The target was UPF0178 protein GXY16_08815 from Syntrophomonadaceae.

Target sequence: MRIIVDADACPVKETIVKIAGQYHLPVIMVSSTEHLITTPGTEIVMVDNHSQSADIYIANHCQPGDIIVTQDYGLAAIVMARGANAINPFGNIYTDDNIDRLLMQRYLNQKARKAREKTSRTSPRTREDNNRFEFGLNKLINTIDSTV

Starting minibinder sequence: DLELERAFRAVMRILDIFEEIFGPRASRYINRMRRFFRRAYAHDRRELAQIDDPEERKRRVRISMEVYIEELEETLRYLIKLFLFNSNDDDNQ

Folding the sequences together gives this model.
């Protein structure tokens, strides 16, 4: 079991490293942008944006039982189809059911944009969001350990 | 209404072709996309039923058809990535 992070937009890198250290899990930080500061116990993978973006790298290298931290539910759907697990930085564990709902929400947003130009906003991240992520990641790790 | 229904049926046939091309390993993702398109079409039918203006109905149908095409292209793009990853060759050196 490894934790693979889409690091370009991940606001919870410190929390991931803390929890991974508690469970002795490898962390792989995948970045397509400028330099990340190396943290003990993590591996940093830099990808070329043109030839292989972070989502392509993660989709190609994930394995059954891995935990993918991403806000991209399209990537989440792909890694789950390969037997991996996925969680977003707000602590929501992706499931087959909630991905279907998120795909529909994307569809409705796309239609609204074409009709009116803009309709959706991301909410600012709060301390409660960090606490929810920590709880969600712990829960997911323990669930995977109990199911083999 | 008939135009949207024809577009929906065409999308479903294209998904059947994708499953035939990419084989059983694509079935889980393609079934997810079938569920998505069924829900999208059902939503669009309800939306259109509440629009009286024929020109606005035509405009809404075109928007829905555009997004159907974009989602179908995205589906194909992801299927190609899955197929390339499942090759015996290491394409991510």
């Amino acid at each position: 079991m490894r934790i693979i992070v889409d690091a370009d937009a991940c606001p919870v890198k410190e929390t991931i490293v803390k929890i991974a250290g508690q469970y002795h899990l490898p962390v792989i930080m995948v970045s397509s942008t400028e330099h990340l500061i190396t943290t003990p116990g993590t591996e940093i993978v830099m990808v070329d944006n043109h030839s292989q973006s972070a989502d392509i790298y993660i989709a190609n290298h994930c394995q059954p039982g891995d935990i993918i931290v991403t806000q991209d539910y399209g990537l989440a759907a792909i890694v789950m189809a390969r037997g991996a697990n996925a969680i977003n930085p707000f602590g929501n564990i992706y499931t087959d059911d909630n991905i279907d709902r998120l795909l529909m929400q994307r569809y409705l947003n796309q239609k609204a944009r074409k009709a009116r130009e803009k309709t959706s906003r991301t909410s600012p991240r709060t301390r409660e969001d960090n606490n929810r992520f920590e709880f969600g990641l712990n829960k997911l790790i323990n669930t995977i350990d109990s199911t083999v | 209404d008939l135009e949207l229904e024809r577009a929906f049926r065409a999308v479903m046939r294209i998904l059947d072709i994708f499953e035939e091309i990419f084989g059983p390993r694509a079935s889980r993702y393609i079934n997810r996309m079938r569920r998505f398109f069924r829900r999208a079409y059902a939503h669009d039918r309800r939306e259109l039923a509440q629009i009286d203006d024929p020109e606005e109905r035509k405009r809404r149908v075109r928007i829905s058809m555009e997004v159907y095409i974009e989602e179908l292209e995205e589906t194909l793009r992801y299927l190609i990535k899955l197929f390339l990853f499942n090759s015996n060759d290491d394409d991510n050196q």

Nothing was measured at the bench: all structures and all changes in binding were computed predictions.

## Step 1: M65I

Replacing M65 with isoleucine left predicted affinity about the same. Neither side chain kept a steady contact with the target from this position in binder helix 3. Elsewhere, binder R28 lost its salt bridge to target D96 and binder F85 drew away from target A59 and N60, at no evident cost. The starting sequence remained the working design.

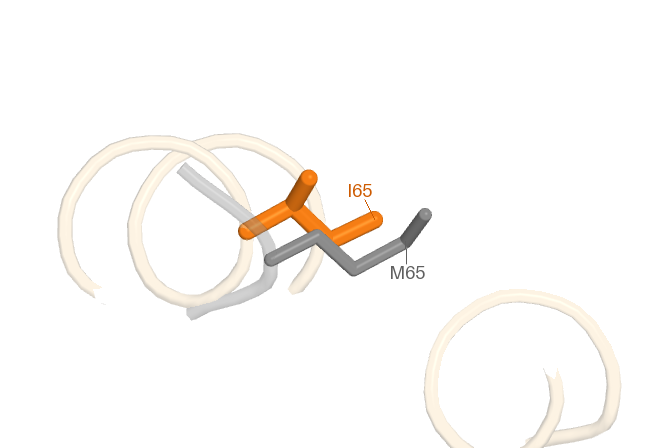
M65I, with the old side chain in gray and the new in orange; target residues, blue in other close-ups, are too distant to appear. Only one of the repeated predictions is pictured each time, with dashes for its possible hydrogen bonds; the text follows the consensus of the predictions, so the two can differ.

## Step 2: K81A

K81A, in helix 3, came out ahead in the prediction and entered the working design. The lysine had only grazed target D55 and I56, whereas alanine settled against I56. Helix 2 also gained contacts, including binder Y29 with target I78. A methyl group probably suited the nonpolar surface of I56 better than a long, charged chain that had formed no salt bridge.

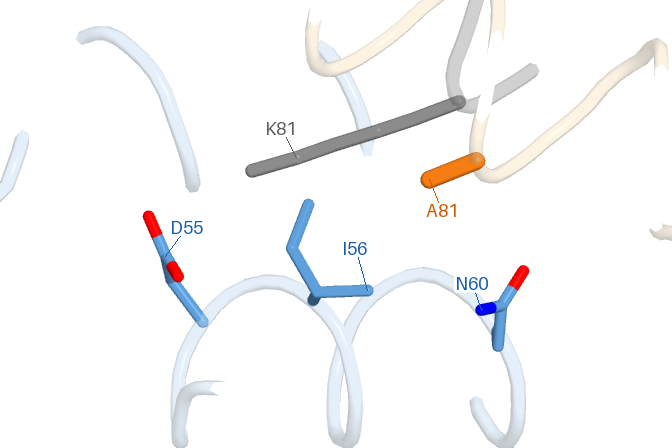
K81A beside target D55, I56 and N60.

## Step 3: S64Y

The S64Y variant was predicted to bind about as well as the working design and was set aside. The helix 3 serine had hydrogen-bonded to target K111. Tyrosine lay against that lysine instead, while binder H43 gained a hydrogen bond to it, so the exchanges may have balanced.

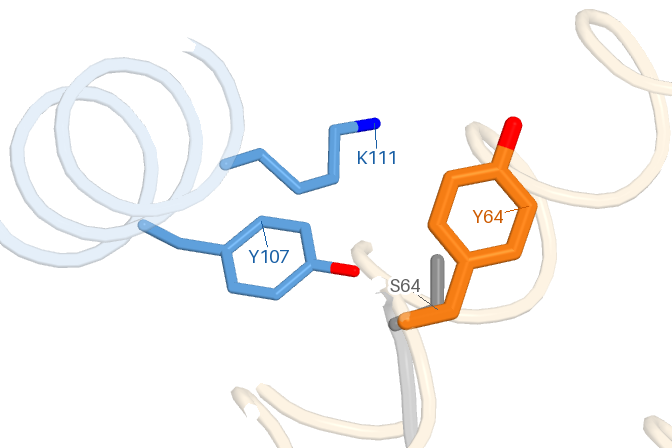
S64Y with target Y107 and K111.

## Step 4: I63D

I63D made little difference to predicted binding and was not kept. Isoleucine had reached from helix 3 to target K111, K114 and A115; aspartate touched only K114 and formed no salt bridge. Binder R32 gained a hydrogen bond to the backbone of target A77, which may have offset the lost packing.

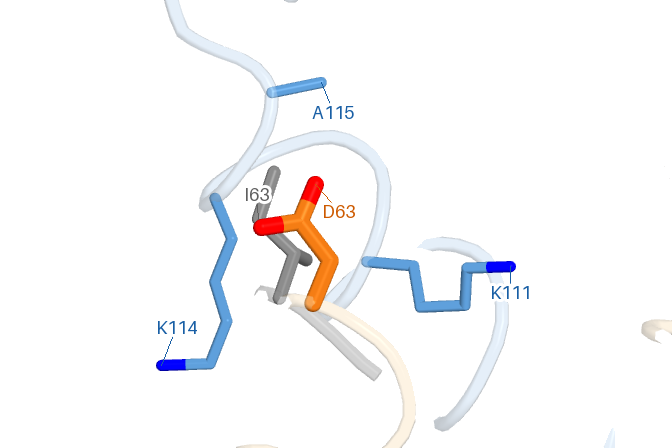
I63D near target K111, K114 and A115.

## Step 5: N88E

Predicted affinity was essentially unchanged by N88E, and asparagine stayed. Neither residue held a lasting target contact from this loop near the binder's C terminus, so the added negative charge had no apparent partner.

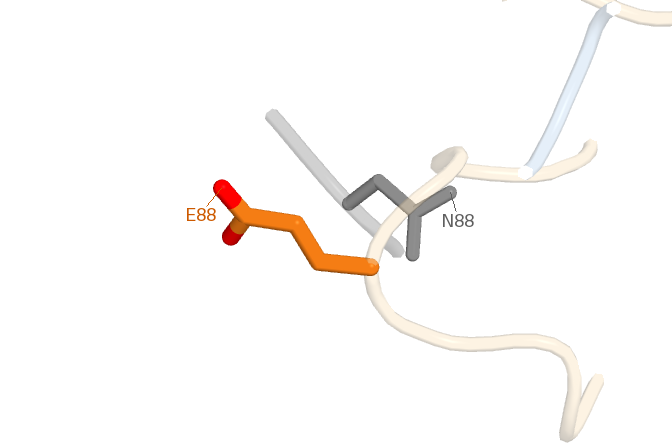
N88E, with the old binder laid onto the new pose and no target residue near enough to draw.

## Step 6: R32P

With R32P in helix 2, the binder was predicted to bind more weakly, and the replacement was dropped. Arginine had formed salt bridges with target D96 and D100 while resting against I99 and L103. Proline merely brushed D100 and L103. The lost charge pairing and packing probably both mattered, and proline, which lacks a backbone amide hydrogen, may also have strained the helix.

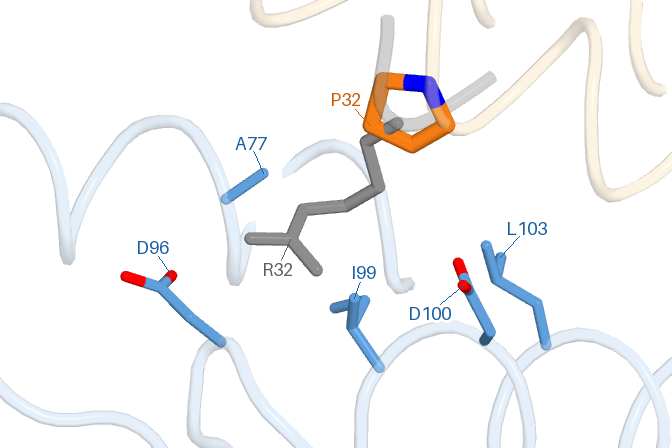
R32P among target A77, D96, I99, D100 and L103.

## Step 7: L82R

L82R gave a poorer predicted binder and was not retained. Near the end of helix 3, leucine had nestled among target A59, N60, I78 and R82. Arginine hydrogen-bonded to the A59 backbone but kept only the packing against target R82, bringing like charges together. Repulsion and the difficulty of fitting a longer chain plausibly outweighed the new bond.

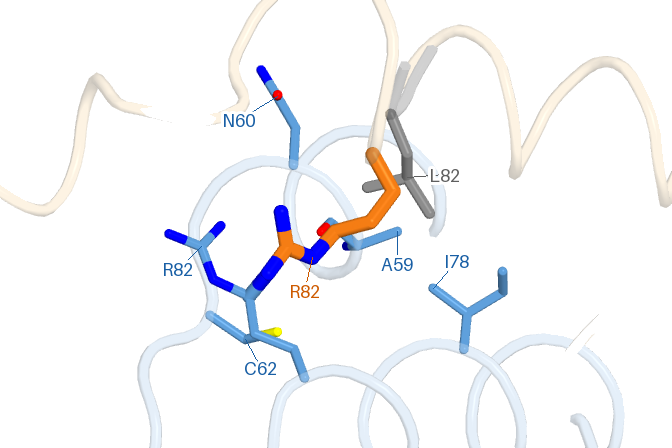
L82R with target A59, N60, C62, I78 and R82.

## Step 8: E71N

Predicted affinity was higher with E71N, which joined K81A in the working design. The helix 3 glutamate had formed a salt bridge with target R106, whereas asparagine hydrogen-bonded to both R106 and Q110. Binder E74 took over the pairing with R106 and no longer sat close to the like charge of target D55. The neutral amide thus seemed to add a polar contact while freeing a partner for its acidic neighbour.

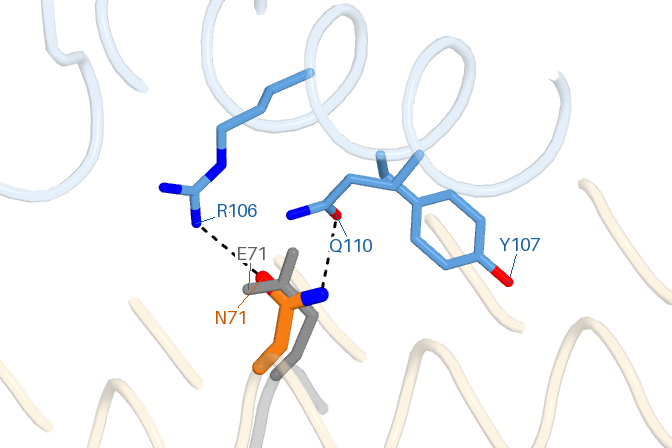
E71N facing target R106, Y107 and Q110.

## Step 9: R32P

Applied to the updated working design, R32P came out behind in the prediction, and arginine was retained. This time proline did rest against target I99, and binder R35, F36 and R39 gained packing nearby. These gains apparently could not make up for the lost salt bridges to target D96 and D100 and the lost contact with L103.

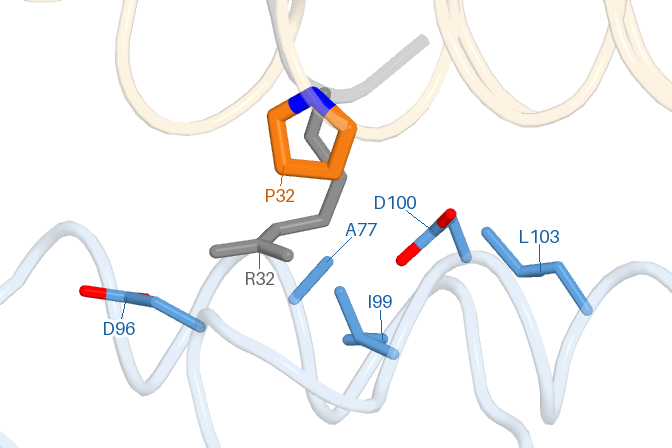
R32P in the E71N background, with target A77, D96, I99, D100 and L103.

## Step 10: F36D

The F36D variant was predicted to bind worse and was discarded. From helix 2, the phenyl ring had lain against target L103 and Y107; aspartate made only glancing contact with L103 and M104. A short carboxylate, costly to strip of water, was probably a poor match for this hydrophobic patch. The salt bridge from binder E66 to target K114 also disappeared.

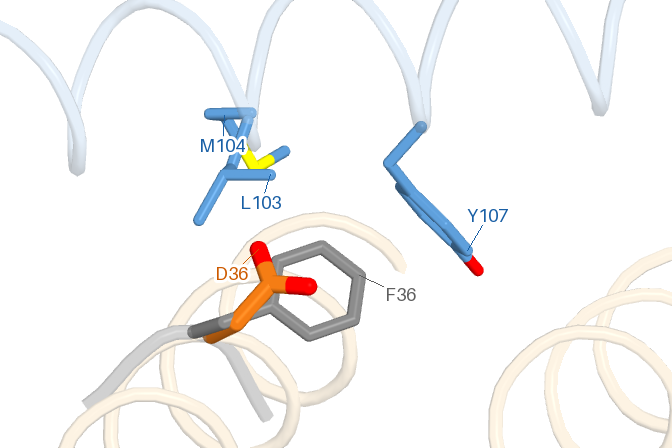
F36D opposite target L103, M104 and Y107.

## Step 11: L82A

With L82A the binder was predicted to bind more tightly, and this variant became the working design. Leucine by now contacted only target R82. Alanine touched both I78 and R82 of the target, and its backbone hydrogen-bonded to that arginine. Next door, binder A81 gained packing with target A59 and N60, and its backbone bonded to N60.

Some contacts were lost, including the salt bridge from binder R77 to target D55. Taken with L82R, the result suggested that a small side chain let the end of helix 3 sit closer and put its backbone to use.

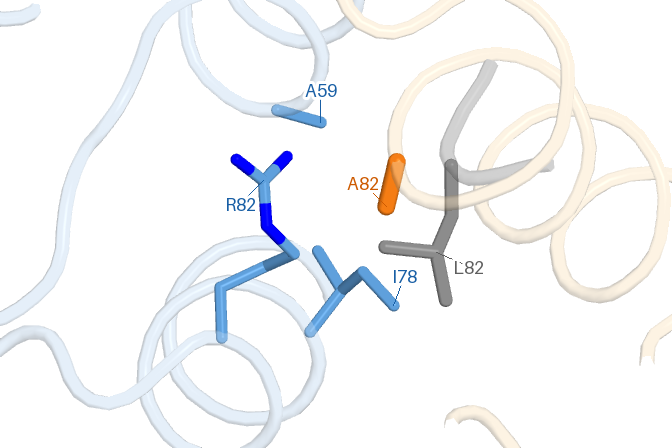
L82A beside target A59, I78 and R82.

## Step 12: R77M

R77M finished about level in the prediction and was not adopted. The helix 3 arginine had leaned on target I56, and methionine kept that contact while also reaching Q52. Binder Y78 switched its hydrogen bond from target D55 to D72. With the R77 salt bridge already gone, an uncharged chain of similar reach seemed to serve equally well.

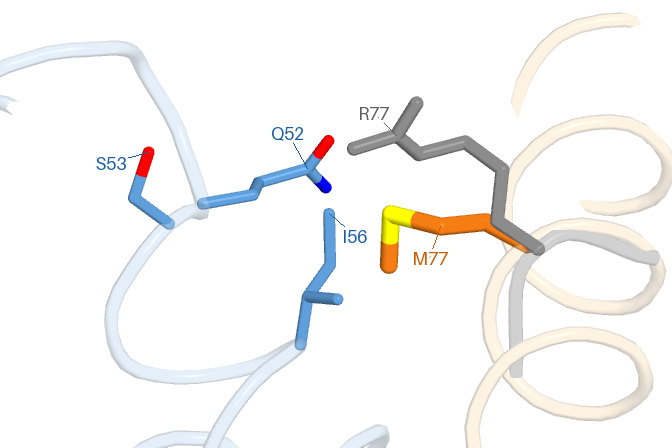
R77M near target Q52, S53 and I56.

## Step 13: F83Y

F83Y yielded a comparable predicted binder, so phenylalanine remained. Both rings lay against target I78 and R82 at the end of helix 3. The added hydroxyl found no target partner, and the loss of a hydrogen bond from binder N86 to target R82 carried no clear penalty.

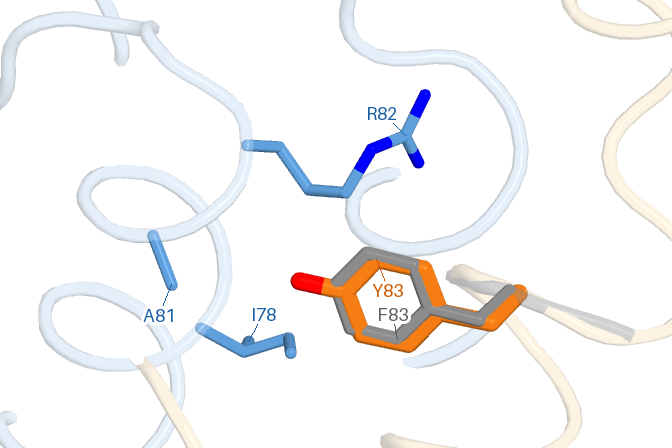
F83Y with target I78, A81 and R82.

## Step 14: E66P

Predicted binding held roughly steady with E66P, which was not carried forward. Glutamate had both touched target K114 and formed a salt bridge with it; proline kept only the packing. Binder I63 and A81 lost contacts too. The contacts did not explain why these losses, and a proline within helix 3, were tolerated.

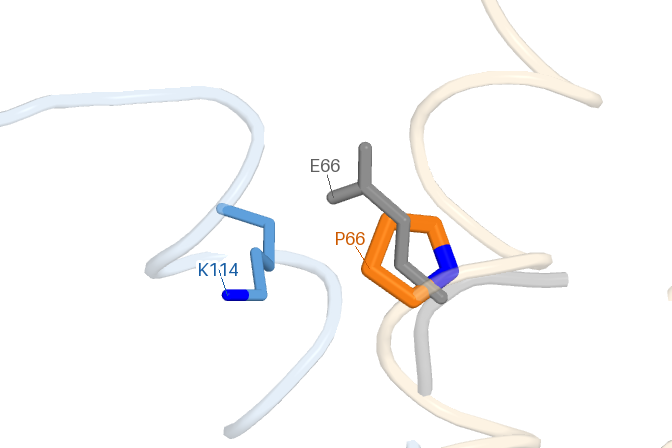
E66P next to target K114.

## Step 15: A40M

A40M came out neither ahead nor behind in the prediction, leaving the working design as it was. Alanine and methionine each met target Y107 from helix 2. The longer chain reached no further target residue, which may be why its extra bulk brought no benefit.

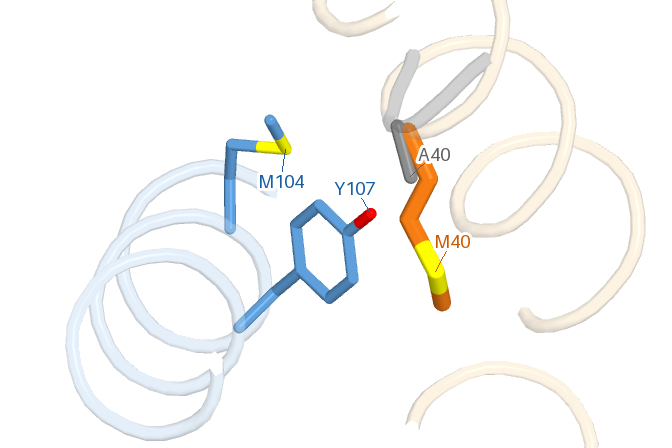
A40M alongside target M104 and Y107.

## Step 16: R28K

Predicted affinity stayed much the same with R28K, and arginine was kept. Lysine preserved the salt bridge from helix 2 to target D96 but lost arginine's hydrogen bond to the backbone of target M80. Either positive side chain appeared adequate here.

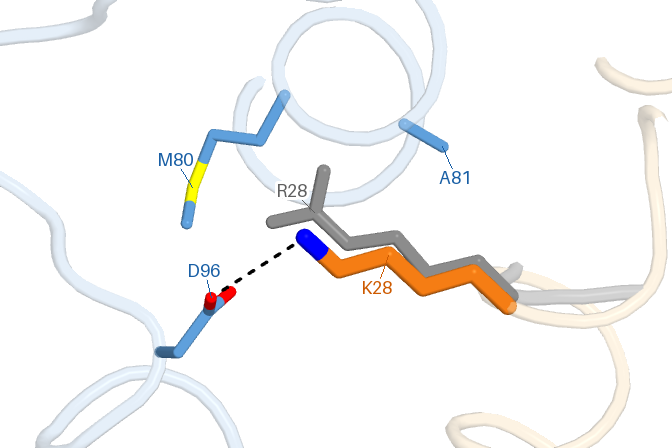
R28K with target M80, A81 and D96.

## The final design and the target's preferences

The best design combined K81A, E71N and L82A, and was predicted to bind far better than the starting sequence.

Final sequence: DLELERAFRAVMRILDIFEEIFGPRASRYINRMRRFFRRAYAHDRRELAQIDDPEERKRRVRISMEVYIENLEETLRYLIAAFLFNSNDDDNQ

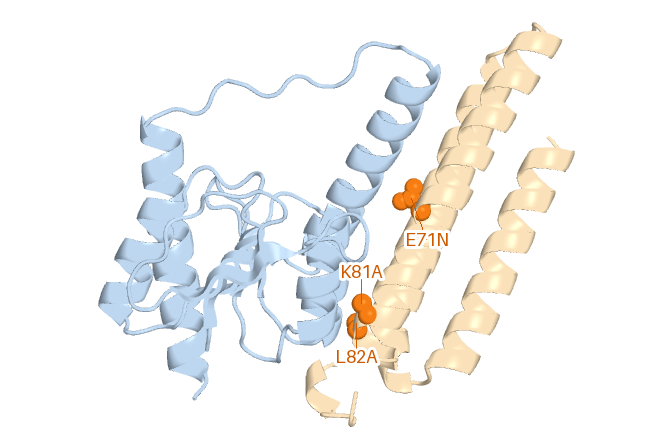
The final complex, with the target in pale blue, the binder in pale orange and the side chains changed from the start as orange spheres.

On binder helix 2, the predictions favored a long, positive side chain at position 32, pairing with target D96 and D100, and a hydrophobic ring at 36, covering target L103 and Y107. Proline at 32 and aspartate at 36 were the replacements to avoid there.

On helix 3, they favored a neutral amide at 71, bonding to target R106 and Q110, and small side chains at 81 and 82, where the binder's backbone could bond to target N60 and R82. Arginine at 82, close to the target's own R82, was disfavored. Binder Y29, D44, V67 and Y78 also made extensive modelled contacts, but were never varied.

Binder positions 28, 40, 63, 64, 65, 66, 77, 83 and 88 each tolerated the replacement tried without gaining from it. The predicted gains against this target all came from shorter side chains, apparently through a closer fit and better-placed polar groups.